Student: What is the target, and where does the binder sit?

Tutor: It is a CopG-like ribbon-helix-helix domain-containing protein from an unclassified Richelia, possibly just one domain of it. Its site comprises a strand, which pairs with a strand of the 72-residue minibinder, and adjoining helices and loops. All the complexes are computer models, and the outcomes are predictions drawn from them, not measurements.

Student: The target sequence is: MEQFEPELNGGSLSGICPPRVTVTLSEEVHQELTKWAENKERTVANLLSYIATKAVKEHQEDLAAHEKSKKNE

The starting binder is: MSARMRRRLRLAREARNGRRVTVPISRRVARGLRRIARHPSREHRRVLRAAPFESEAAAALTYFIMRELDRQ

In silico complex, binder last:
Amino acid sequence: MEQFEPELNGGSLSGICPPRVTVTLSEEVHQELTKWAENKERTVANLLSYIATKAVKEHQEDLAAHEKSKKNE
Amino acid sequence: MSARMRRRLRLAREARNGRRVTVPISRRVARGLRRIARHPSREHRRVLRAAPFESEAAAALTYFIMRELDRQ
Repeated sequence: MEQFEPELNGGSLSGICPPRVTVTLSEEVHQELTKWAENKERTVANLLSYIATKAVKEHQEDLAAHEKSKKNE
Repeated sequence: MSARMRRRLRLAREARNGRRVTVPISRRVARGLRRIARHPSREHRRVLRAAPFESEAAAALTYFIMRELDRQ
């Protein structure tokens, strides 16, 4: 009997869960991401995690470049 | 306004009845998204106004998803 998999929101209220961000995407956007994720052999969630990481990294690099320019004045 | 920005705004508005995707991210990335969302660029603000978002991090990530699709 294995029709039952109760692991979501179980009896554990640990505060050590990794953070999650929930986005709501139009069906058109979701379909495009699904195709892209399939081409990269990833899940949509994994692809979005990559996008988030890349965007933050790029932003931090832009800030660092700006800070360096100010420091040389 | 460019065709890409018009598409972004339409897609953001259509997300109101869209599909929810939960994304695991690191604490560092989550903080970074929230920081970006507090000080959005002009184009980022247009997307943020087009639809309600569940959080500042979700709003920022939604904008970057749209931007990445445009880059493809």

What happens when the first trial changes binder Leu33 to Asp and Arg67 to Leu?

Tutor: The pair scores far below the start, which remains the incumbent, our best design so far. Leu33 in helix 2 rests against target Val56, and Arg67 in helix 4 forms a salt bridge with target Glu58. The variant cannot be placed reliably, so its contacts are unknown. Burying a charge and removing a salt bridge could both be costly.

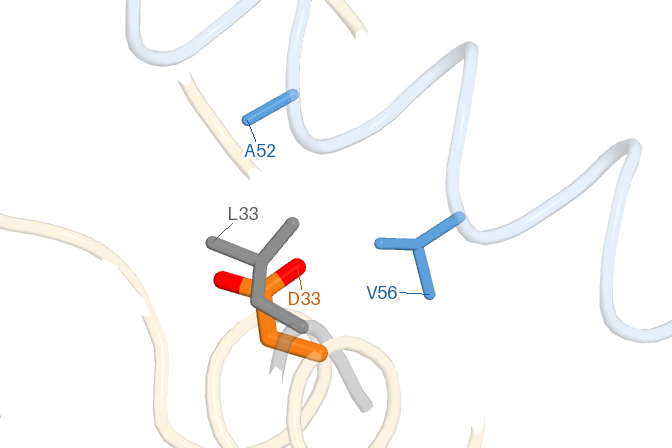
Binder Leu33 to Asp beside target Ala52 and Val56, with the old side chain gray, the new one orange and target residues blue. These views use one predicted model apiece and draw its polar contacts as dashes; the description keeps to bonds found in a majority of the models.

Student: What about Ile25 to Leu, in the loop after the binder's strand?

Tutor: It ranks about level and is not kept. Both residues make a backbone hydrogen bond with target Pro19 and touch target Val21. Leucine also reaches target Ser49 and Ala52, without evident benefit.

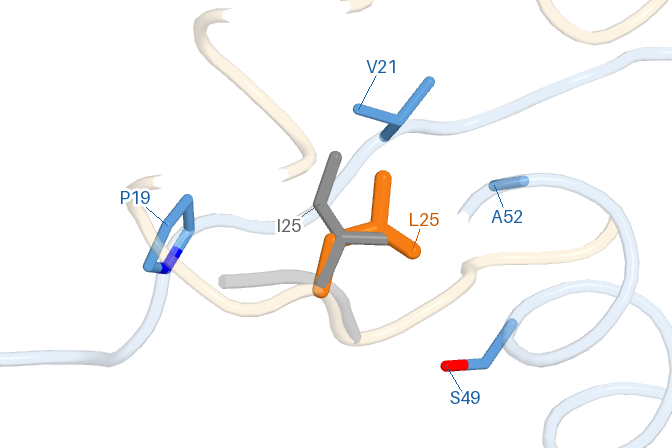
Binder Ile25 to Leu, with target Pro19, Val21, Ser49 and Ala52.

Student: And binder Arg35 to His, in helix 2?

Tutor: That is predicted to be harmless, and the incumbent stays. Arginine has no lasting target contact and histidine only grazes target His59 and Leu63, suggesting a peripheral position.

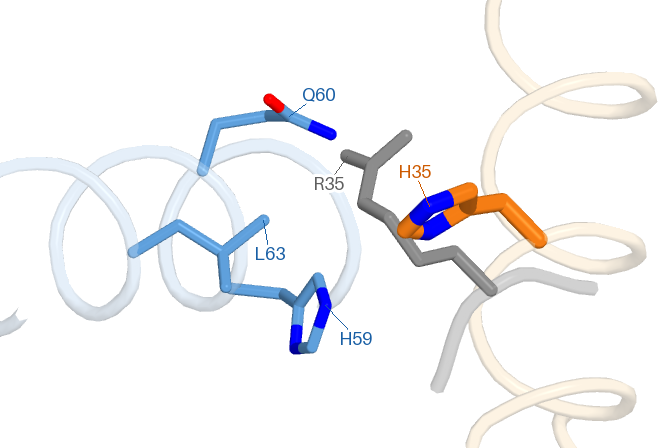
Binder Arg35 to His, with target His59, Gln60 and Leu63.

Student: How does Val21 to Tyr fare in the binder's strand?

Tutor: It scores alongside the incumbent and is set aside. Backbone pairing with target Val23 and packing against target Leu48 persist. Tyrosine adds contacts with target Leu25 and Val44 and a hydrogen bond to target His30. However, the hydrogen bond between the two chains' Thr22 residues disappears, perhaps offsetting those gains.

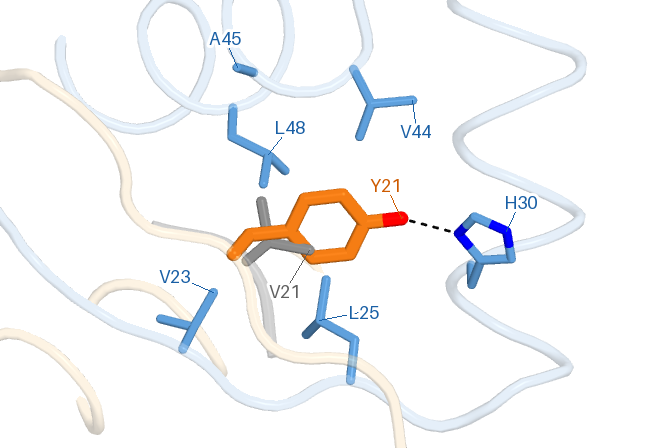
Binder Val21 to Tyr, with target Val23, Leu25, His30, Val44 and Leu48.

Student: What does binder Ile36 to Thr do?

Tutor: Predicted binding is essentially unchanged, so isoleucine stays. This helix 2 residue lies against target Val56 and His59. The smaller, more polar threonine keeps only His59, so the other contact seems dispensable here.

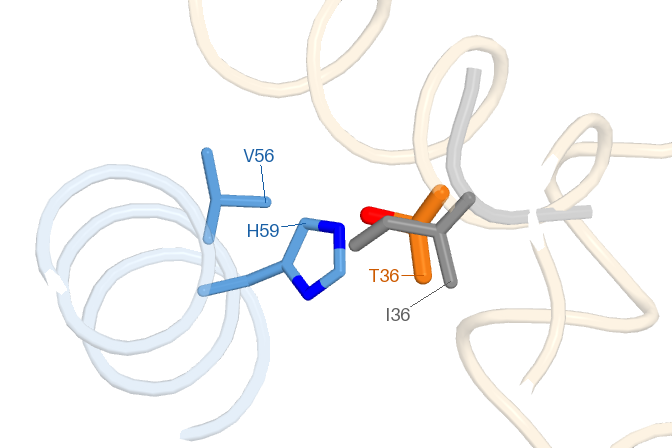
Binder Ile36 to Thr, with target Val56 and His59.

Student: Suppose binder Arg8 to Tyr comes together with Ile25 to Leu?

Tutor: That ranks higher, and both changes enter the incumbent. Leu25 again adds target Ser49 and Ala52. Elsewhere, binder Ile65 gains target Leu25, while binder Pro24 loses its backbone hydrogen bond to target Ser49. Since the leucine alone is neutral, Tyr8 or the combination probably matters. Neither residue at position 8, in helix 1, holds a steady target contact that would explain why.

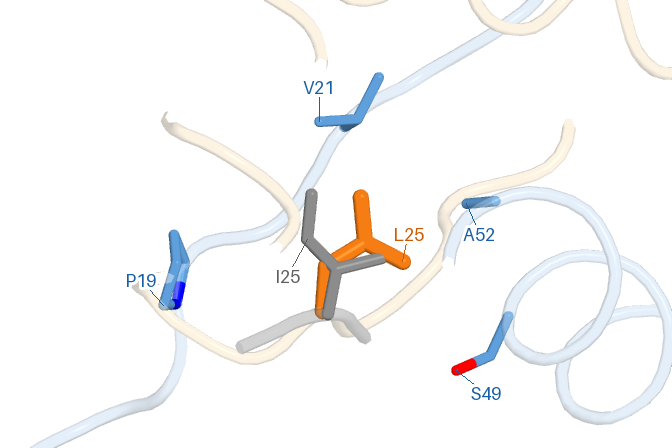
Binder Ile25 to Leu, near target Pro19, Val21, Ser49 and Ala52.

Student: What of binder Arg27 to Met with Leu69 to Glu?

Tutor: Together they are predicted to impair binding and are dropped. Position 27 in helix 2 touches target Pro19 either way. Leu69 in helix 4 nestles against target Glu32, Leu33 and Trp36, whereas glutamate meets only target Val29. Binder Glu68 also stops packing against target Lys54. A carboxylate plausibly suits this greasy, partly acidic patch poorly, though the trial does not separate the changes.

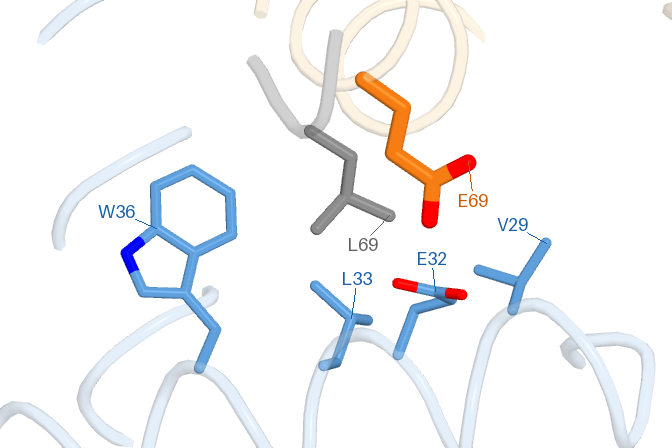
Binder Leu69 to Glu, with target Val29, Glu32, Leu33 and Trp36.

Student: And binder Arg27 to Ile alone?

Tutor: It ranks about the same, leaving the incumbent in place. Isoleucine preserves the contact with target Pro19. That tolerance points toward Glu69 as the previous problem, although methionine itself is not tested alone.

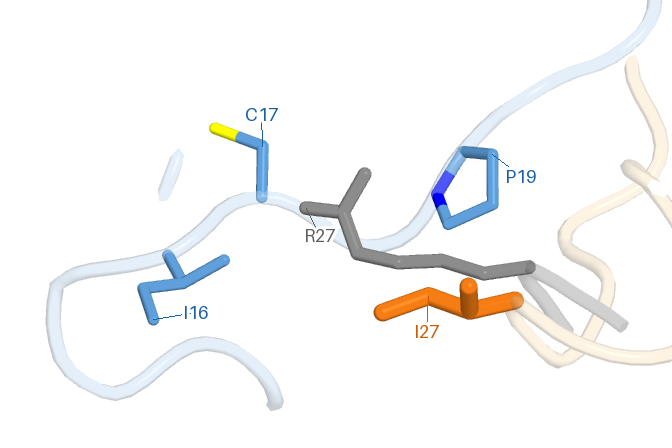
Binder Arg27 to Ile, with target Ile16, Cys17 and Pro19.

Student: What follows from Arg71 to Lys, in the binder's helix 4?

Tutor: The design is less likely to bind, by the model, so arginine stays. Both residues sit near the positive target Lys54, but only arginine forms a salt bridge with target Glu58. The shorter lysine seems to keep the repulsion without the compensating attraction.

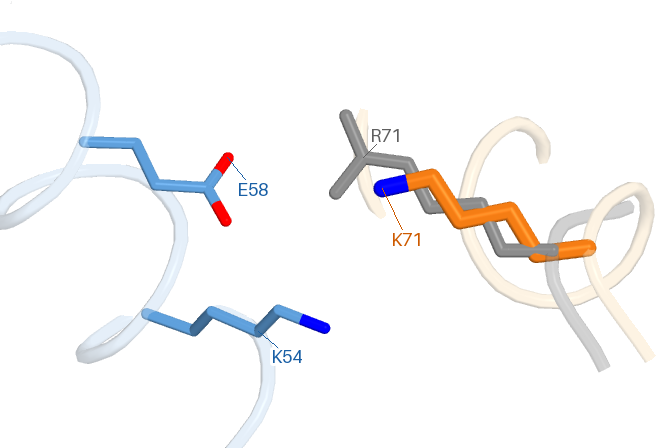
Binder Arg71 to Lys, with target Lys54 and Glu58.

Student: How about Leu11 to Ile, in the binder's helix 1?

Tutor: It scores below the incumbent and is discarded. Leucine covers target Glu28 and Val29, while isoleucine reaches only Val29. Binder Ile65 also loses target Leu25, though binder Pro24 regains its hydrogen bond. Branching next to the backbone may fit both this surface and the helix less well.

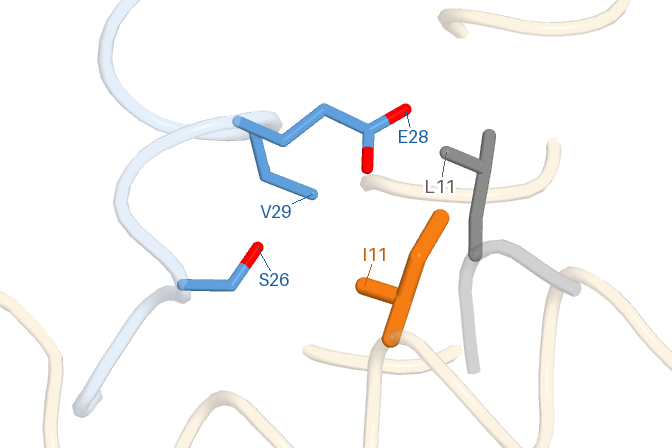
Binder Leu11 to Ile, with target Ser26, Glu28 and Val29.

Student: And Arg19 to Ile, in the binder's strand?

Tutor: The change is predicted to be neutral and is not adopted. Backbone pairing with target Leu25 and contact with target His30 survive. Isoleucine adds packing against target Glu27, while binder Ala15 and Ile65 lose target Leu25. The backbone may matter more here than the side chain.

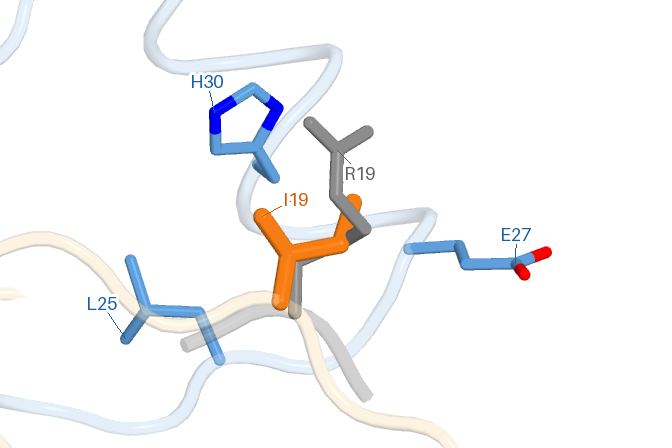
Binder Arg19 to Ile, with target Leu25, Glu27 and His30.

Student: What happens with binder Glu56 to Pro?

Tutor: It is predicted to improve binding and joins the incumbent. Neither residue makes a lasting target contact, so the interface offers no explanation. Proline restricts the backbone and might steady the beginning of helix 4.

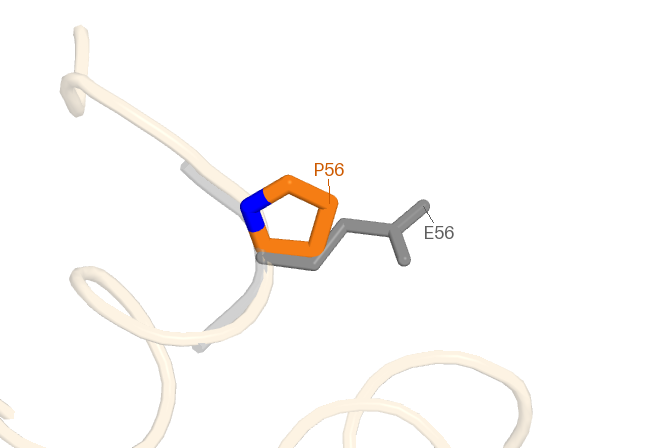
Binder Glu56 to Pro, with no target residue near enough to draw.

Student: Where does binder Leu25 to Phe rank?

Tutor: Lower, so leucine remains. Phenylalanine keeps the backbone bond to target Pro19 and the same packing partners, target Val21, Ser49 and Ala52. Binder Leu33 and Ile65 even gain contacts. No lost contact accounts for the drop, but the rigid ring may fit awkwardly.

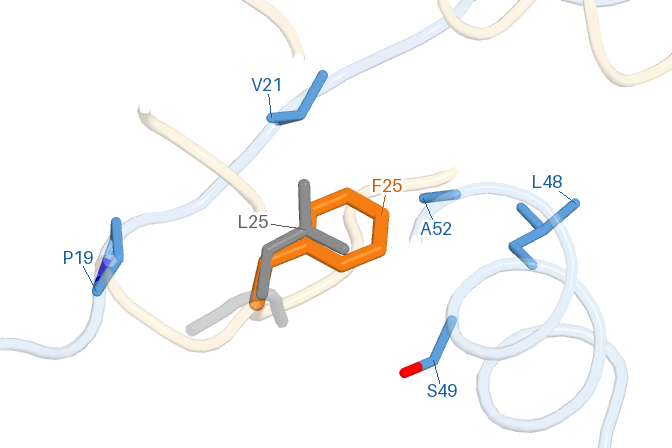
Binder Leu25 to Phe, with target Pro19, Val21, Ser49 and Ala52.

Student: What about binder Gly32 to Ala plus Ile65 to Met?

Tutor: They score far below the incumbent, and neither is kept. In helix 2, alanine presses against target Val56, which glycine only brushes. In helix 4, methionine retains target Leu33 and Leu48 but trades target Leu25 for Val29. Meanwhile, binder Leu25, Ile36 and Leu69 lose target Ala52, Val56 and Glu32, respectively. Such scattered losses suggest shifted packing, which either change could cause.

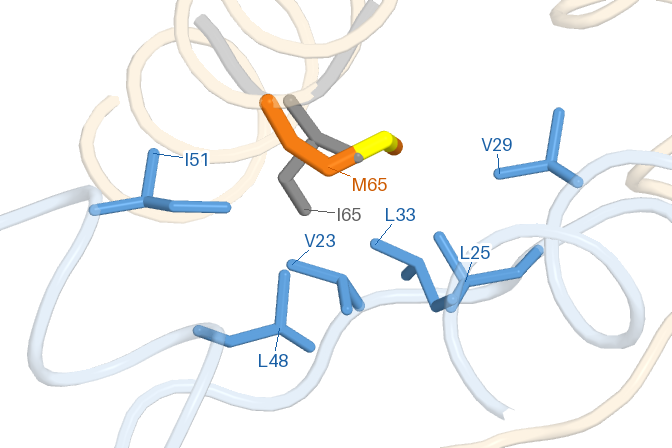
Binder Ile65 to Met, with target Leu25, Val29, Leu33 and Leu48.

Student: And binder Leu25 to Val with Val47 to Phe?

Tutor: The pair is predicted to be harmful, and the incumbent stands. Valine keeps the backbone bond and leans on target Pro19, but gives up target Val21, Ser49 and Ala52. Binder Arg7 also loses its salt bridge to target Glu28. Valine may be too short, though Phe47 in helix 3 could disturb the binder's fold. That position has no steady target contact before or after.

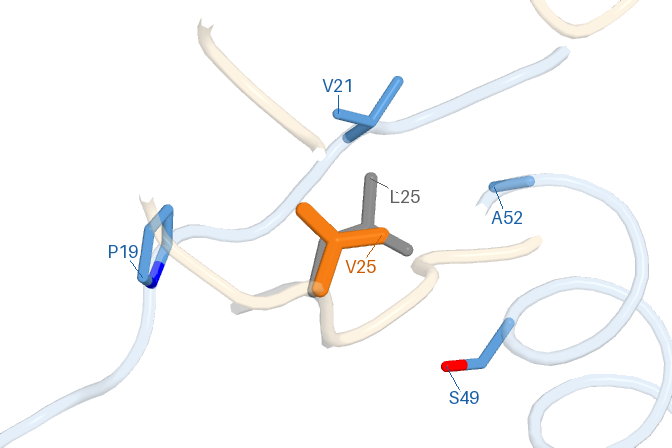
Binder Leu25 to Val, with target Pro19, Val21, Ser49 and Ala52.

Student: How does Leu48 to Met fare, in the binder's helix 3?

Tutor: This design is more likely to bind, by the model, and becomes the incumbent. Neither side chain consistently touches the target, so contacts leave the gain unexplained. Better packing within the binder is one possibility.

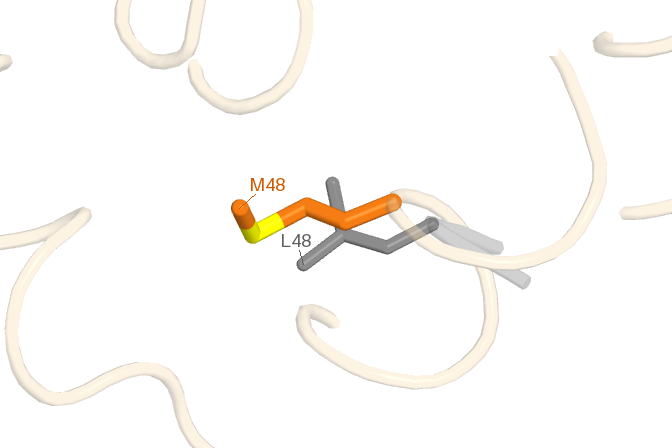
Binder Leu48 to Met, with no target residue close enough to show.

Student: What does Leu61 to Phe do in the binder's helix 4?

Tutor: It ranks lower and is rejected. The ring keeps target Val23 and Ala52 and adds target Val21 and Leu48. Yet binder Val21 loses target Val44 and Ala45, and binder Ala57 loses target Val21. The extra bulk may gain its contacts by displacing neighbors.

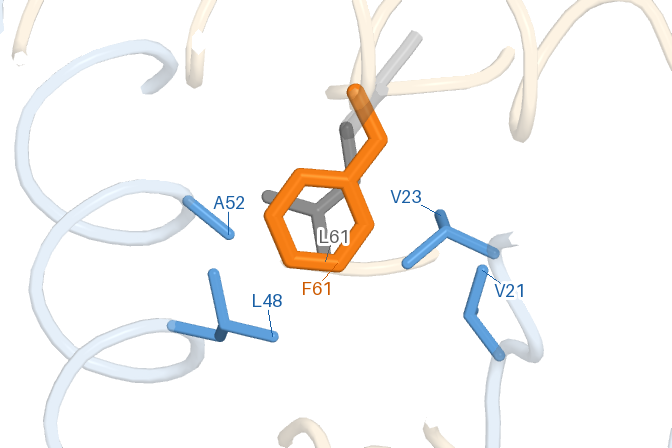
Binder Leu61 to Phe, with target Val21, Val23, Leu48 and Ala52.

Student: And Pro24 to Leu, in the binder's strand?

Tutor: It scores about level, so proline stays. Proline skims target Pro19, Ala45 and Ser49, whereas leucine settles against target Pro18 and Arg20. Packing there apparently adds little.

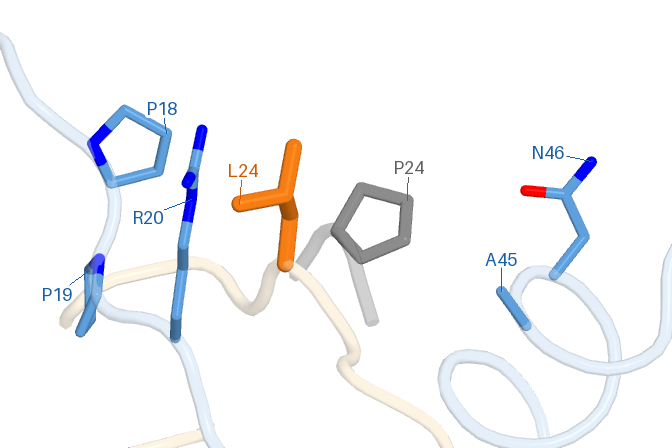
Binder Pro24 to Leu, with target Pro18, Pro19, Arg20 and Ala45.

Student: What about Arg10 to Tyr, in the binder's helix 1?

Tutor: It is predicted to be harmless but is not carried forward. The salt bridge to target Glu28 goes, and Tyr10 finds no steady partner. Binder Tyr8 gains packing and a hydrogen bond with target Glu32, and binder Glu14 no longer sits near the like-charged target Glu28, which may compensate.

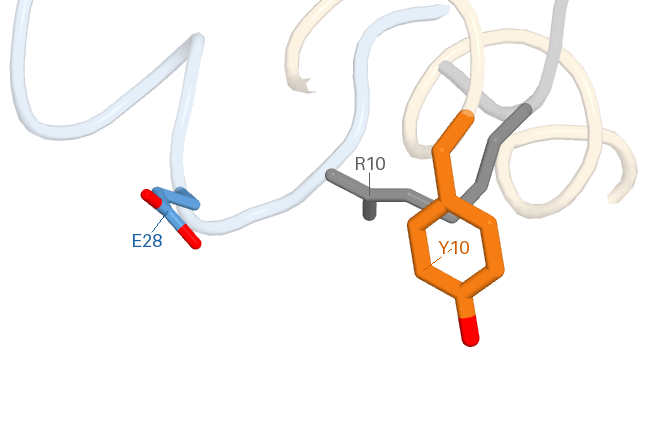
Binder Arg10 to Tyr, with target Glu28.

Student: Which design is best overall?

Tutor: The one carrying Arg8 to Tyr, Ile25 to Leu, Leu48 to Met and Glu56 to Pro. It ranks far above the start, and its interface is predicted with confidence.

Its sequence is: MSARMRRYLRLAREARNGRRVTVPLSRRVARGLRRIARHPSREHRRVMRAAPFESPAAAALTYFIMRELDRQ

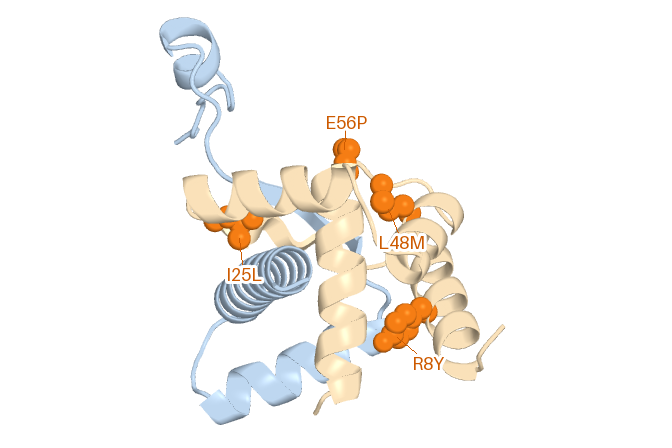
The final complex, with the target pale blue, the binder pale orange and side chains that differ from the start as orange spheres.

Student: So what does this target want from a binder?

Tutor: The predictions favor backbone pairing of binder positions 19, 21, 23 and 25 with target Leu25, Val23, Val21 and Pro19, surrounded by closely fitted aliphatic side chains. They prefer leucine at binder 11 against target Glu28 and Val29, at 25 against target Val21, Ser49 and Ala52, and at 61 against target Val23 and Ala52. They also favor arginine at binder 71, reaching target Glu58. Keeping binder Gly32, Leu33, Ile65, Arg67 and Leu69 looks prudent, though that evidence comes from paired changes.

They argue against phenylalanine at binder 25 or 61, isoleucine at 11, lysine at 71 and, less certainly, acids facing hydrophobic patches. Binder positions 10, 19, 21, 24, 27, 35 and 36 each tolerate a substitution without gain. The favored design also has Tyr8, Met48 and Pro56, none in steady contact with the target, so positions away from the interface deserve attention too.